# Substitutions in a minibinder against a DUF306 domain-containing protein

Target, a DUF306 domain-containing protein: MKLSSKKLLAALSLPMLMTACASNGDDVKEITAADLQHHNWSLISVDGKAVTAEEGQALPNLEVGEKMTANGNAGCNNFFGQAELKNNQFRIEKMALTMKMCMGESMDVEQAFSQTLSDWSDMTLTKDGLVLKNDAHTLTFKLSDWK

Starting minibinder: QVIFVFEDEEDYEGYKIIENEEEKEEVKEYLRKLRRLLRALKKLNLLTERVLQYYRFYREKVKRGEMTALEFETMKENVNRVRRYIEKKRKKRQ

Predicted structure:
Amino acid sequence: MKLSSKKLLAALSLPMLMTACASNGDDVKEITAADLQHHNWSLISVDGKAVTAEEGQALPNLEVGEKMTANGNAGCNNFFGQAELKNNQFRIEKMALTMKMCMGESMDVEQAFSQTLSDWSDMTLTKDGLVLKNDAHTLTFKLSDWK
Amino acid sequence: QVIFVFEDEEDYEGYKIIENEEEKEEVKEYLRKLRRLLRALKKLNLLTERVLQYYRFYREKVKRGEMTALEFETMKENVNRVRRYIEKKRKKRQ
């Protein structure tokens, strides 16, 4: 059935949770607030397409601060909000952006950036950068601290 | 959920709601200009959801009579940005 059905095929509702494999202790190292704080990541690709900065412009970026504040540039506009991290998923709650209507590629980048960061996305963190991925977009960042 | 903000939070004169009738009429004229520009963008297949969201923000502010001086200045700048972009795109086709 392509459309939603009011009848579930599995009327024998044994909890499917009872068949869930036990999670492994060595699966994914939990990303902590400390891993994110005081770092800056530059956006290098959206959905596999390289992001380039125009002359005199920095790449879009994400910085996480002491109290899990988040800020940076989303491509066109600057943003600010409160970062949340849960089960290696990341979002910026109450993500606020300024309202410049940049036209062209920077506005397309901003749409992907804000859509991905304003709601939960899967975070993969490495020593060289991070990846944020949801159903719509994959954003790849490179660590770019100035230290 | 994305929240839209305006720069220069220390300029409290910019946070005042526009009450002057002549200026209120100018605000409405600029909203009409912006709508026309968005229609042109749509015909060129250049209209994005983000730009449309910004237009809706201004439309609601005008409808409620809550446009501030800072918001109006930003809207005027945006009308100019979109106009120049459309002109640039039309020149490339010549």

All structures and binding effects described here were computed, and none was measured.

## p.Glu26Gln

With p.Glu26Gln, the design ranked about level with the starting binder, which remained the parent sequence. Neither side chain at this helix 1 position made steady contact with the target, which probably explains why removing the charge mattered little.

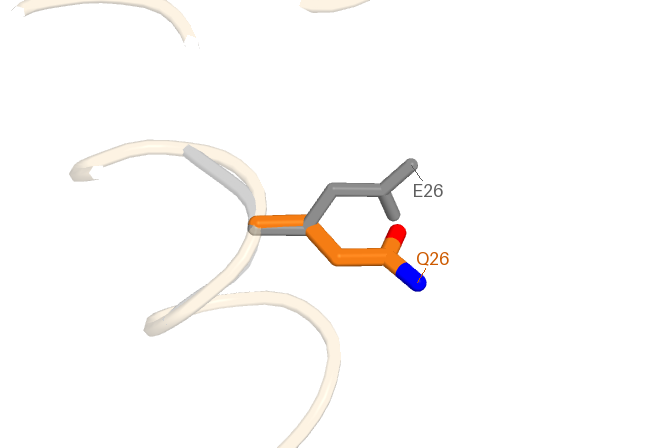
The p.Glu26Gln site, with the old binder laid onto the new pose, the old side chain gray and the new one orange; target residues, blue in close-ups, are too distant to appear. Only one of the repeated predictions is pictured each time, with dashes for its possible hydrogen bonds; the text counts only contacts that most of the models share.

## p.Leu34Gly + p.Phe57Val + p.Tyr85Ile

The predicted effect of p.Leu34Gly + p.Phe57Val + p.Tyr85Ile was strongly negative. Each binder helix had contributed one of these residues: Leu34 lay against target Met101, Phe57 against Met99, and Tyr85 against Met103 and Gly104. The variant could not be placed reliably. Smaller side chains plausibly left the methionines uncovered, and glycine may also have destabilized helix 1.

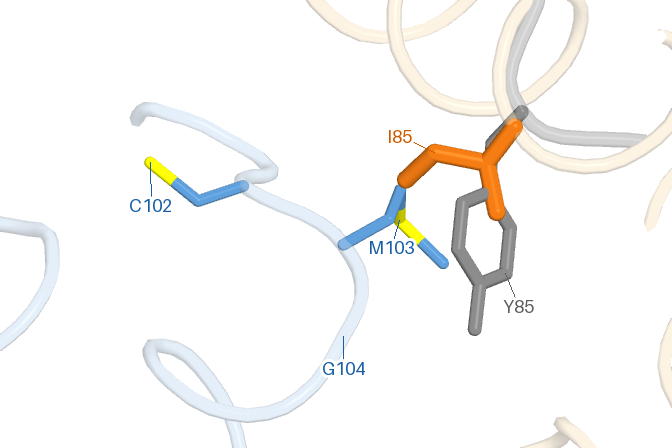
The p.Tyr85Ile site, laid onto the earlier pose, beside target Cys102, Met103 and Gly104.

## p.Tyr54Leu

On its own, p.Tyr54Leu left the ranking essentially unchanged and was not kept. In helix 2, Tyr54 had hydrogen-bonded to target Asn77, Glu110 and the Thr98 backbone while resting against Met99 and Met101. Leucine retained only the methionine contacts, suggesting that nonpolar packing was this position's main contribution.

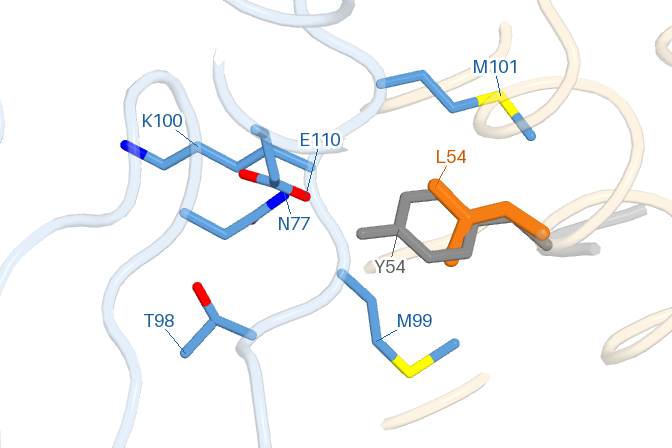
The p.Tyr54Leu site with target Asn77, Thr98, Met99, Met101 and Glu110.

## p.Arg50Gln + p.Tyr54Phe + p.Asn78Arg

The design carrying p.Arg50Gln + p.Tyr54Phe + p.Asn78Arg ranked far lower, and its position on the target was uncertain. Binder Arg50 had touched target Met107 and hydrogen-bonded to Ser114. Binder Asn78, in helix 3, had bonded to the backbone of target Met99 and Met101, a short-range arrangement that long, charged arginine would struggle to reproduce. Since the Tyr54 hydroxyl had seemed dispensable, the other substitutions were likelier causes, though neither was isolated.

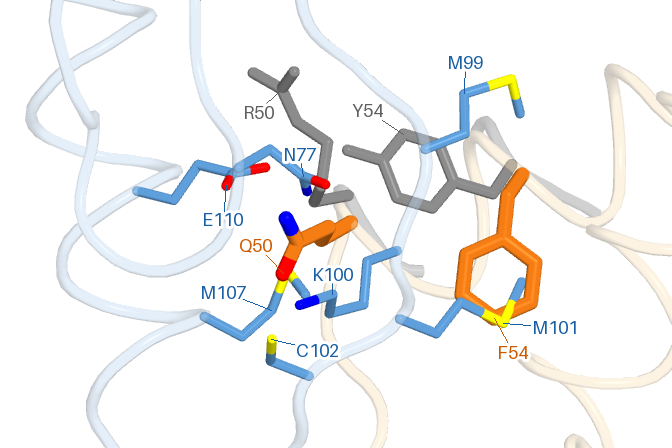
The p.Arg50Gln + p.Tyr54Phe sites, laid onto the earlier pose, near target Met99, Met101, Met107 and Glu110.

## p.Tyr54Trp + p.Tyr58His

Combining p.Tyr54Trp + p.Tyr58His had a large negative predicted effect. Both helix 2 tyrosines had leaned on target Met99, and no dependable pose emerged for their replacements. Tryptophan may have crowded the site, or histidine may have been too polar beside methionine.

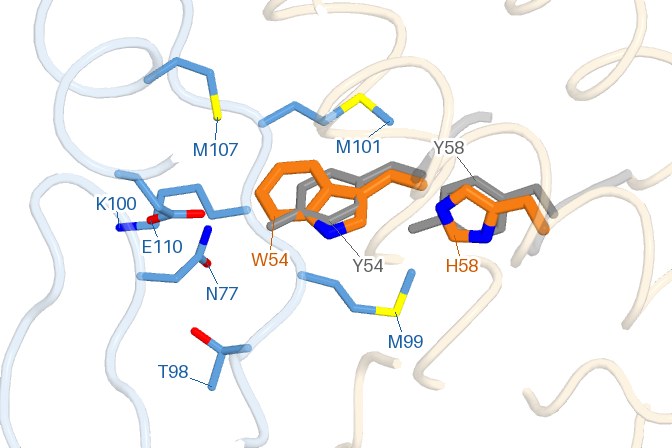
The p.Tyr54Trp + p.Tyr58His sites with target Asn77, Met99, Met101 and Glu110.

## p.Phe4Gln + p.Phe6Gln + p.Glu7Ser

After p.Phe4Gln + p.Phe6Gln + p.Glu7Ser, the design ranked lower. In the binder's N-terminal loop, both phenylalanines had packed against target Met99, and Glu7 against Thr98. None of the replacements held a steady contact, and binder Val82 also lost target Met101. Polar glutamines were probably poor substitutes for rings around a methionine.

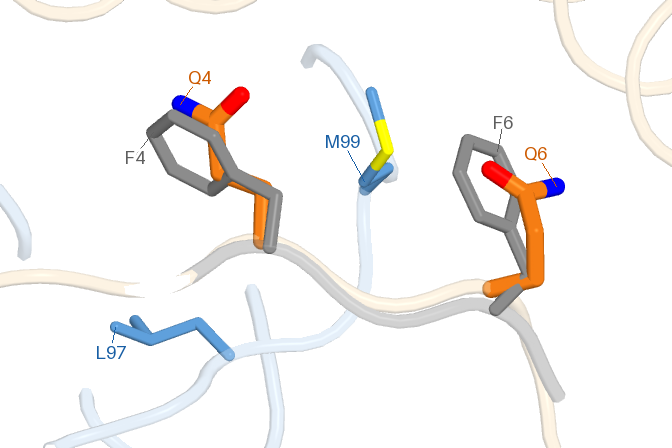
The p.Phe4Gln + p.Phe6Gln sites beside target Leu97 and Met99.

## p.Phe4Leu

The single substitution p.Phe4Leu had a negative predicted effect. Leucine still reached target Met99, so the contacts alone did not explain the result. An aromatic face may suit the methionine sulfur better than a branched aliphatic group does.

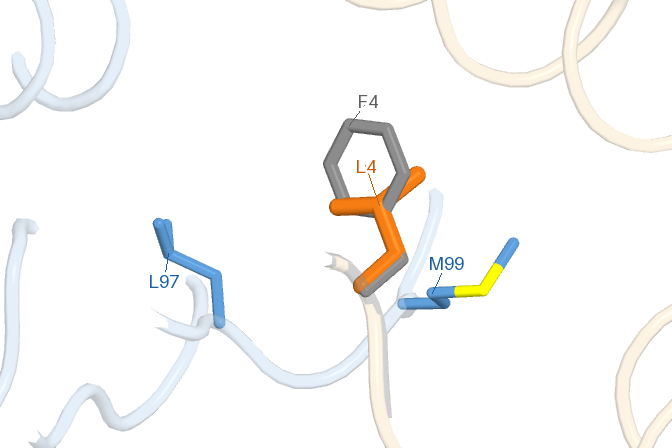
The p.Phe4Leu site beside target Leu97 and Met99.

## p.Glu49Gln + p.Tyr54Ile

With p.Glu49Gln + p.Tyr54Ile, the design ranked higher and became the parent sequence. In helix 2, Glu49 had only grazed target Gln111, whereas glutamine, which can both donate and accept, formed a hydrogen bond with it. Binder Ile54 gave up tyrosine's hydrogen bonds but stayed against target Met99 and Met101. The gain could have come from the new bond, isoleucine's shape or both.

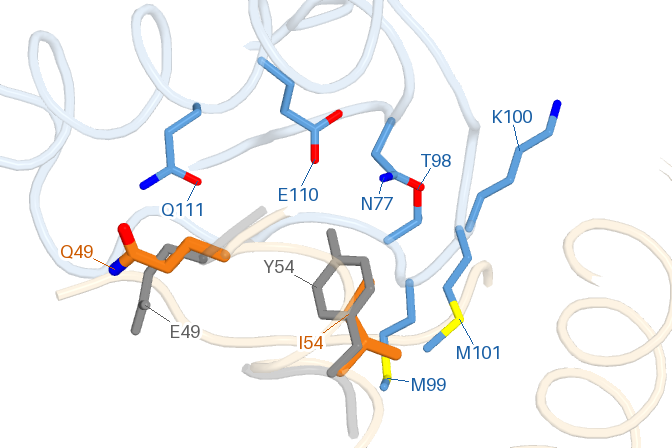
The p.Glu49Gln + p.Tyr54Ile sites with target Met99, Met101, Glu110 and Gln111.

## p.Glu60Arg

The predicted effect of p.Glu60Arg was roughly neutral, and the parent sequence stood. This helix 2 position had no lasting target contact with either charge, consistent with its tolerance of the reversal.

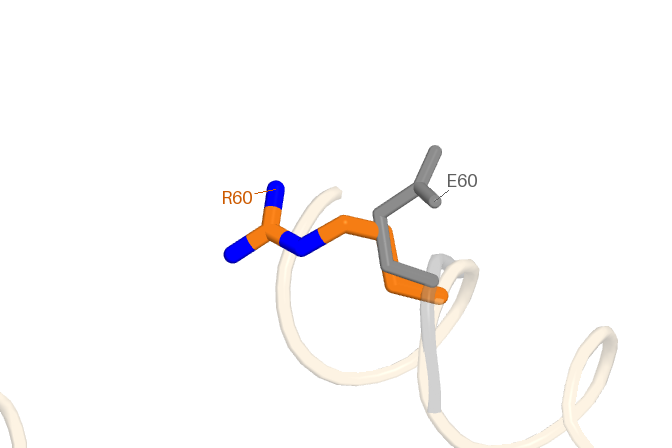
The p.Glu60Arg site, with no target residue near enough to draw.

## p.Gln1Gly + p.Gln49Arg + p.Val51Tyr

Together, p.Gln1Gly + p.Gln49Arg + p.Val51Tyr ranked lower than the parent sequence. Binder position 1 remained marginal to the interface, while Arg49 lost the hydrogen bond to target Gln111, which binder Arg50 picked up. In helix 2, Val51 had contacted target Met101 and Met103. Tyrosine kept Met101, reached Met107 and bonded to the Cys102 backbone, but both it and binder Leu41 lost Met103. These losses may have outweighed the gains.

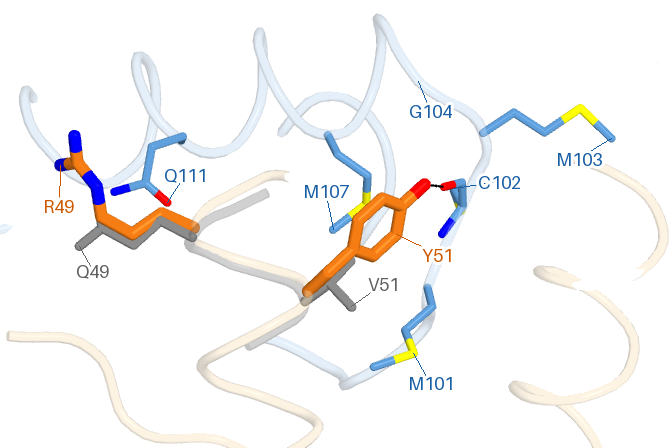
The p.Gln49Arg + p.Val51Tyr sites with target Met101, Cys102, Met103, Met107 and Gln111.

## p.Ile3Val + p.Val51Tyr

For p.Ile3Val + p.Val51Tyr, the predicted effect was negative. Binder Val3 preserved the backbone hydrogen bonds to target Met95 and Leu97 and the contact with Ala96, but no longer reached Lys94. Binder Tyr51 gained target Met107 and the Cys102 backbone at the expense of Met101 and Met103. Binder Leu41 also lost Met103, while Tyr85 gained a bond to the target's Gly104 backbone. Reduced methionine packing was again a plausible cause.

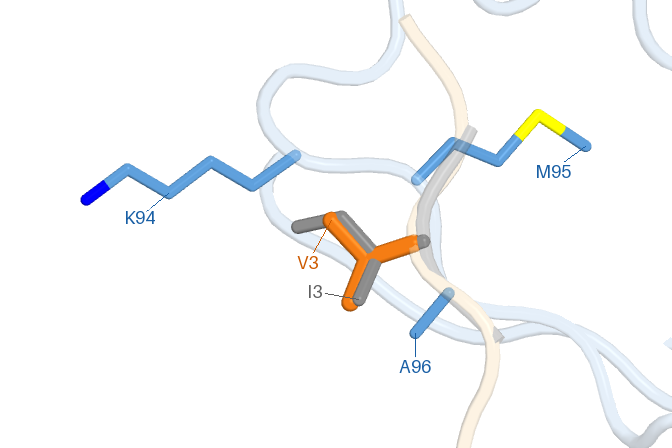
The p.Ile3Val site beside target Lys94, Met95 and Ala96.

## p.Ile3Val + p.Thr48Lys + p.Tyr58Leu

The combination p.Ile3Val + p.Thr48Lys + p.Tyr58Leu ranked far higher, and all three substitutions entered the parent sequence. In the loop before helix 2, Thr48 had scarcely reached target Met107 and Asp108. The longer, positive lysine lay against both and Gly104, and formed a salt bridge with Asp108. Binder Val3 again kept its backbone bonds and lost target Lys94. Binder Leu58 largely withdrew from target Met99, which gained a contact from binder Thr74. The salt bridge offered the clearest explanation, but no design tested the lysine alone.

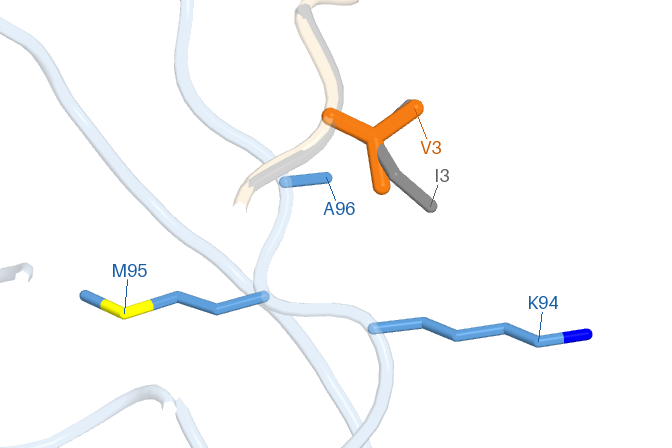
The p.Ile3Val site with target Lys94, Met95 and Ala96.

## p.Phe4Tyr + p.Leu34Asp + p.Tyr55Glu

Introducing p.Phe4Tyr + p.Leu34Asp + p.Tyr55Glu had a strongly negative predicted effect and left no trustworthy pose. Binder Phe4 had contacted target Met99, while Leu34 had packed against Met101 and Tyr55 had brushed it. Placing carboxylates beside that nonpolar side chain was probably costly, because they must shed water to be buried. The effect of the hydroxyl at position 4 could not be separated.

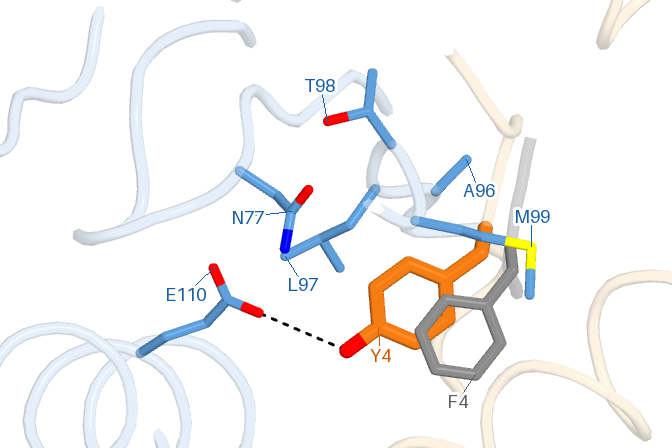
The p.Phe4Tyr site with target Asn77, Leu97, Met99 and Glu110.

## p.Val2Met + p.Val5Trp + p.Glu7Gly

The design with p.Val2Met + p.Val5Trp + p.Glu7Gly ranked much lower. Binder Met2 still touched target Leu97, and Trp5 kept Ala96 and the backbone bond to Leu97 but lost Phe80. Glycine removed binder Glu7's hydrogen bond to target Asn78 and its contact with Thr98. Farther away, binder Lys48 stopped packing against target Met107 and Asp108, and Leu41 against Met103. New contacts from binder Leu46, Leu47 and Leu58 apparently did not compensate for what may have been a shift of the whole interface.

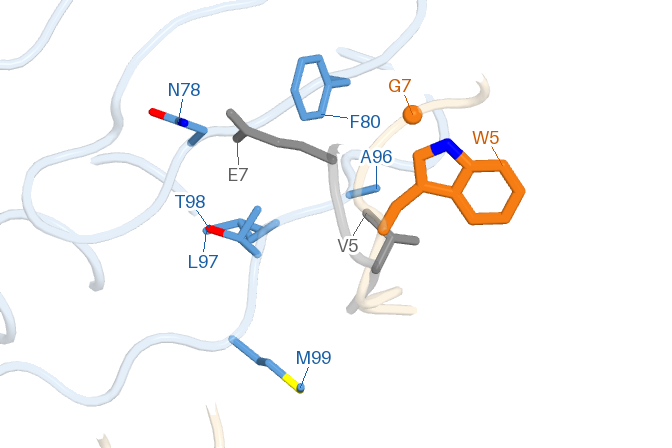
The p.Val5Trp + p.Glu7Gly sites with target Asn78, Phe80, Ala96, Leu97 and Thr98.

## p.Lys48Phe + p.Arg50Glu + p.Glu71Leu

For p.Lys48Phe + p.Arg50Glu + p.Glu71Leu, the predicted effect was large and negative. The salt bridges from binder Lys48 to target Asp108 and from Arg50 to Glu110 disappeared, as did Arg50's hydrogen bond to Ser114. Binder Phe48 found no stable partner, while Glu50 lay against target Met107 and Gln111. Binder Leu71, in helix 3, packed against target Met99, which glutamate had only skimmed. Lost charge complementarity probably outweighed the added packing.

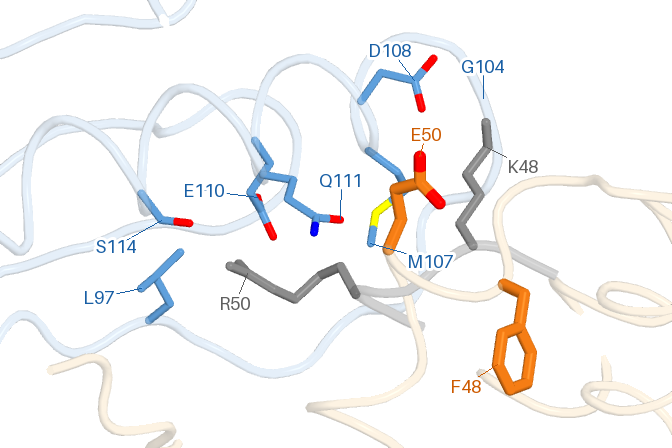
The p.Lys48Phe + p.Arg50Glu sites with target Met107, Asp108, Glu110, Gln111 and Ser114.

## p.Val51Tyr

Made alone, p.Val51Tyr ranked higher and was kept. This time tyrosine retained valine's contacts with target Met101 and Met103 while adding Met107 and Cys102, including the backbone hydrogen bond. Binder Leu38 gained target Met101 as Val82 lost it, and binder Leu41 again lost Met103.

This design differed from the earlier p.Ile3Val + p.Val51Tyr design only by Lys48 and Leu58. One or both may have let the ring add contacts without surrendering the old ones.

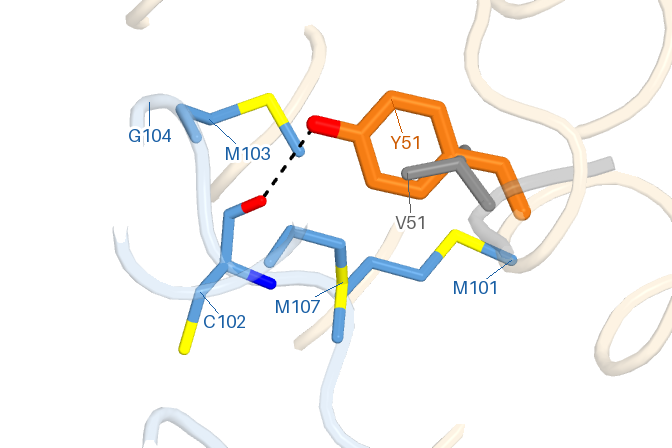
The p.Val51Tyr site with target Met101, Cys102, Met103, Gly104 and Met107.

## The resulting sequence and the target's preferences

The best design overall: QVVFVFEDEEDYEGYKIIENEEEKEEVKEYLRKLRRLLRALKKLNLLKQRYLQIYRFLREKVKRGEMTALEFETMKENVNRVRRYIEKKRKKRQ

It carried p.Ile3Val + p.Thr48Lys + p.Glu49Gln + p.Val51Tyr + p.Tyr54Ile + p.Tyr58Leu, ranked far higher than the start and had a confidently predicted interface.

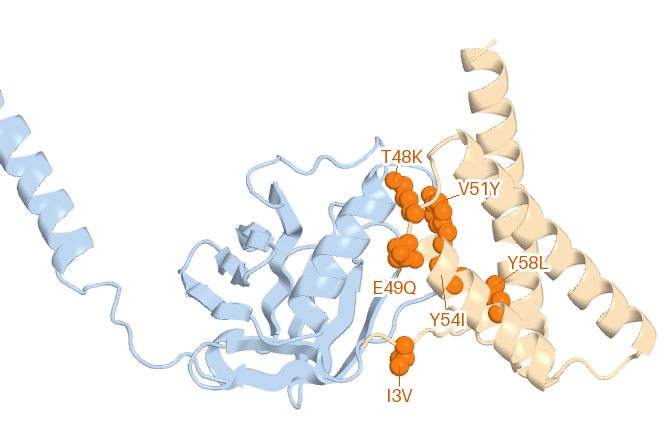
The final complex, with the target pale blue, the binder pale orange and side chains that differ from the start as orange spheres.

The predictions favored nonpolar cover for the target's loop methionines: binder Phe4, Ile54 and Phe57 at Met99; Leu34, Leu38, Tyr51 and Ile54 at Met101; and Tyr51, Val82 and Tyr85 at Met103. Position 4 preferred phenylalanine to leucine, whereas an aliphatic side chain sufficed at 54. Tyrosine at 51 was favored only where it retained both Met101 and Met103.

Around that core, the favored design paired the backbone of binder residues 3 and 5 with target Met95 and Leu97, and kept the short amide of binder Asn78 on the loop backbone. Positive side chains at binder positions 48 and 50 met target Asp108 and Glu110. Binder Gln49's hydrogen bond was absent from the final interface, leaving its importance less certain.

The changes to avoid, inferred from combined substitutions, were small or acidic replacements for Leu34, polar replacements for the N-terminal phenylalanines, bulk at position 5 with glycine at 7, arginine at binder position 78, and loss of positive charge at 48 and 50.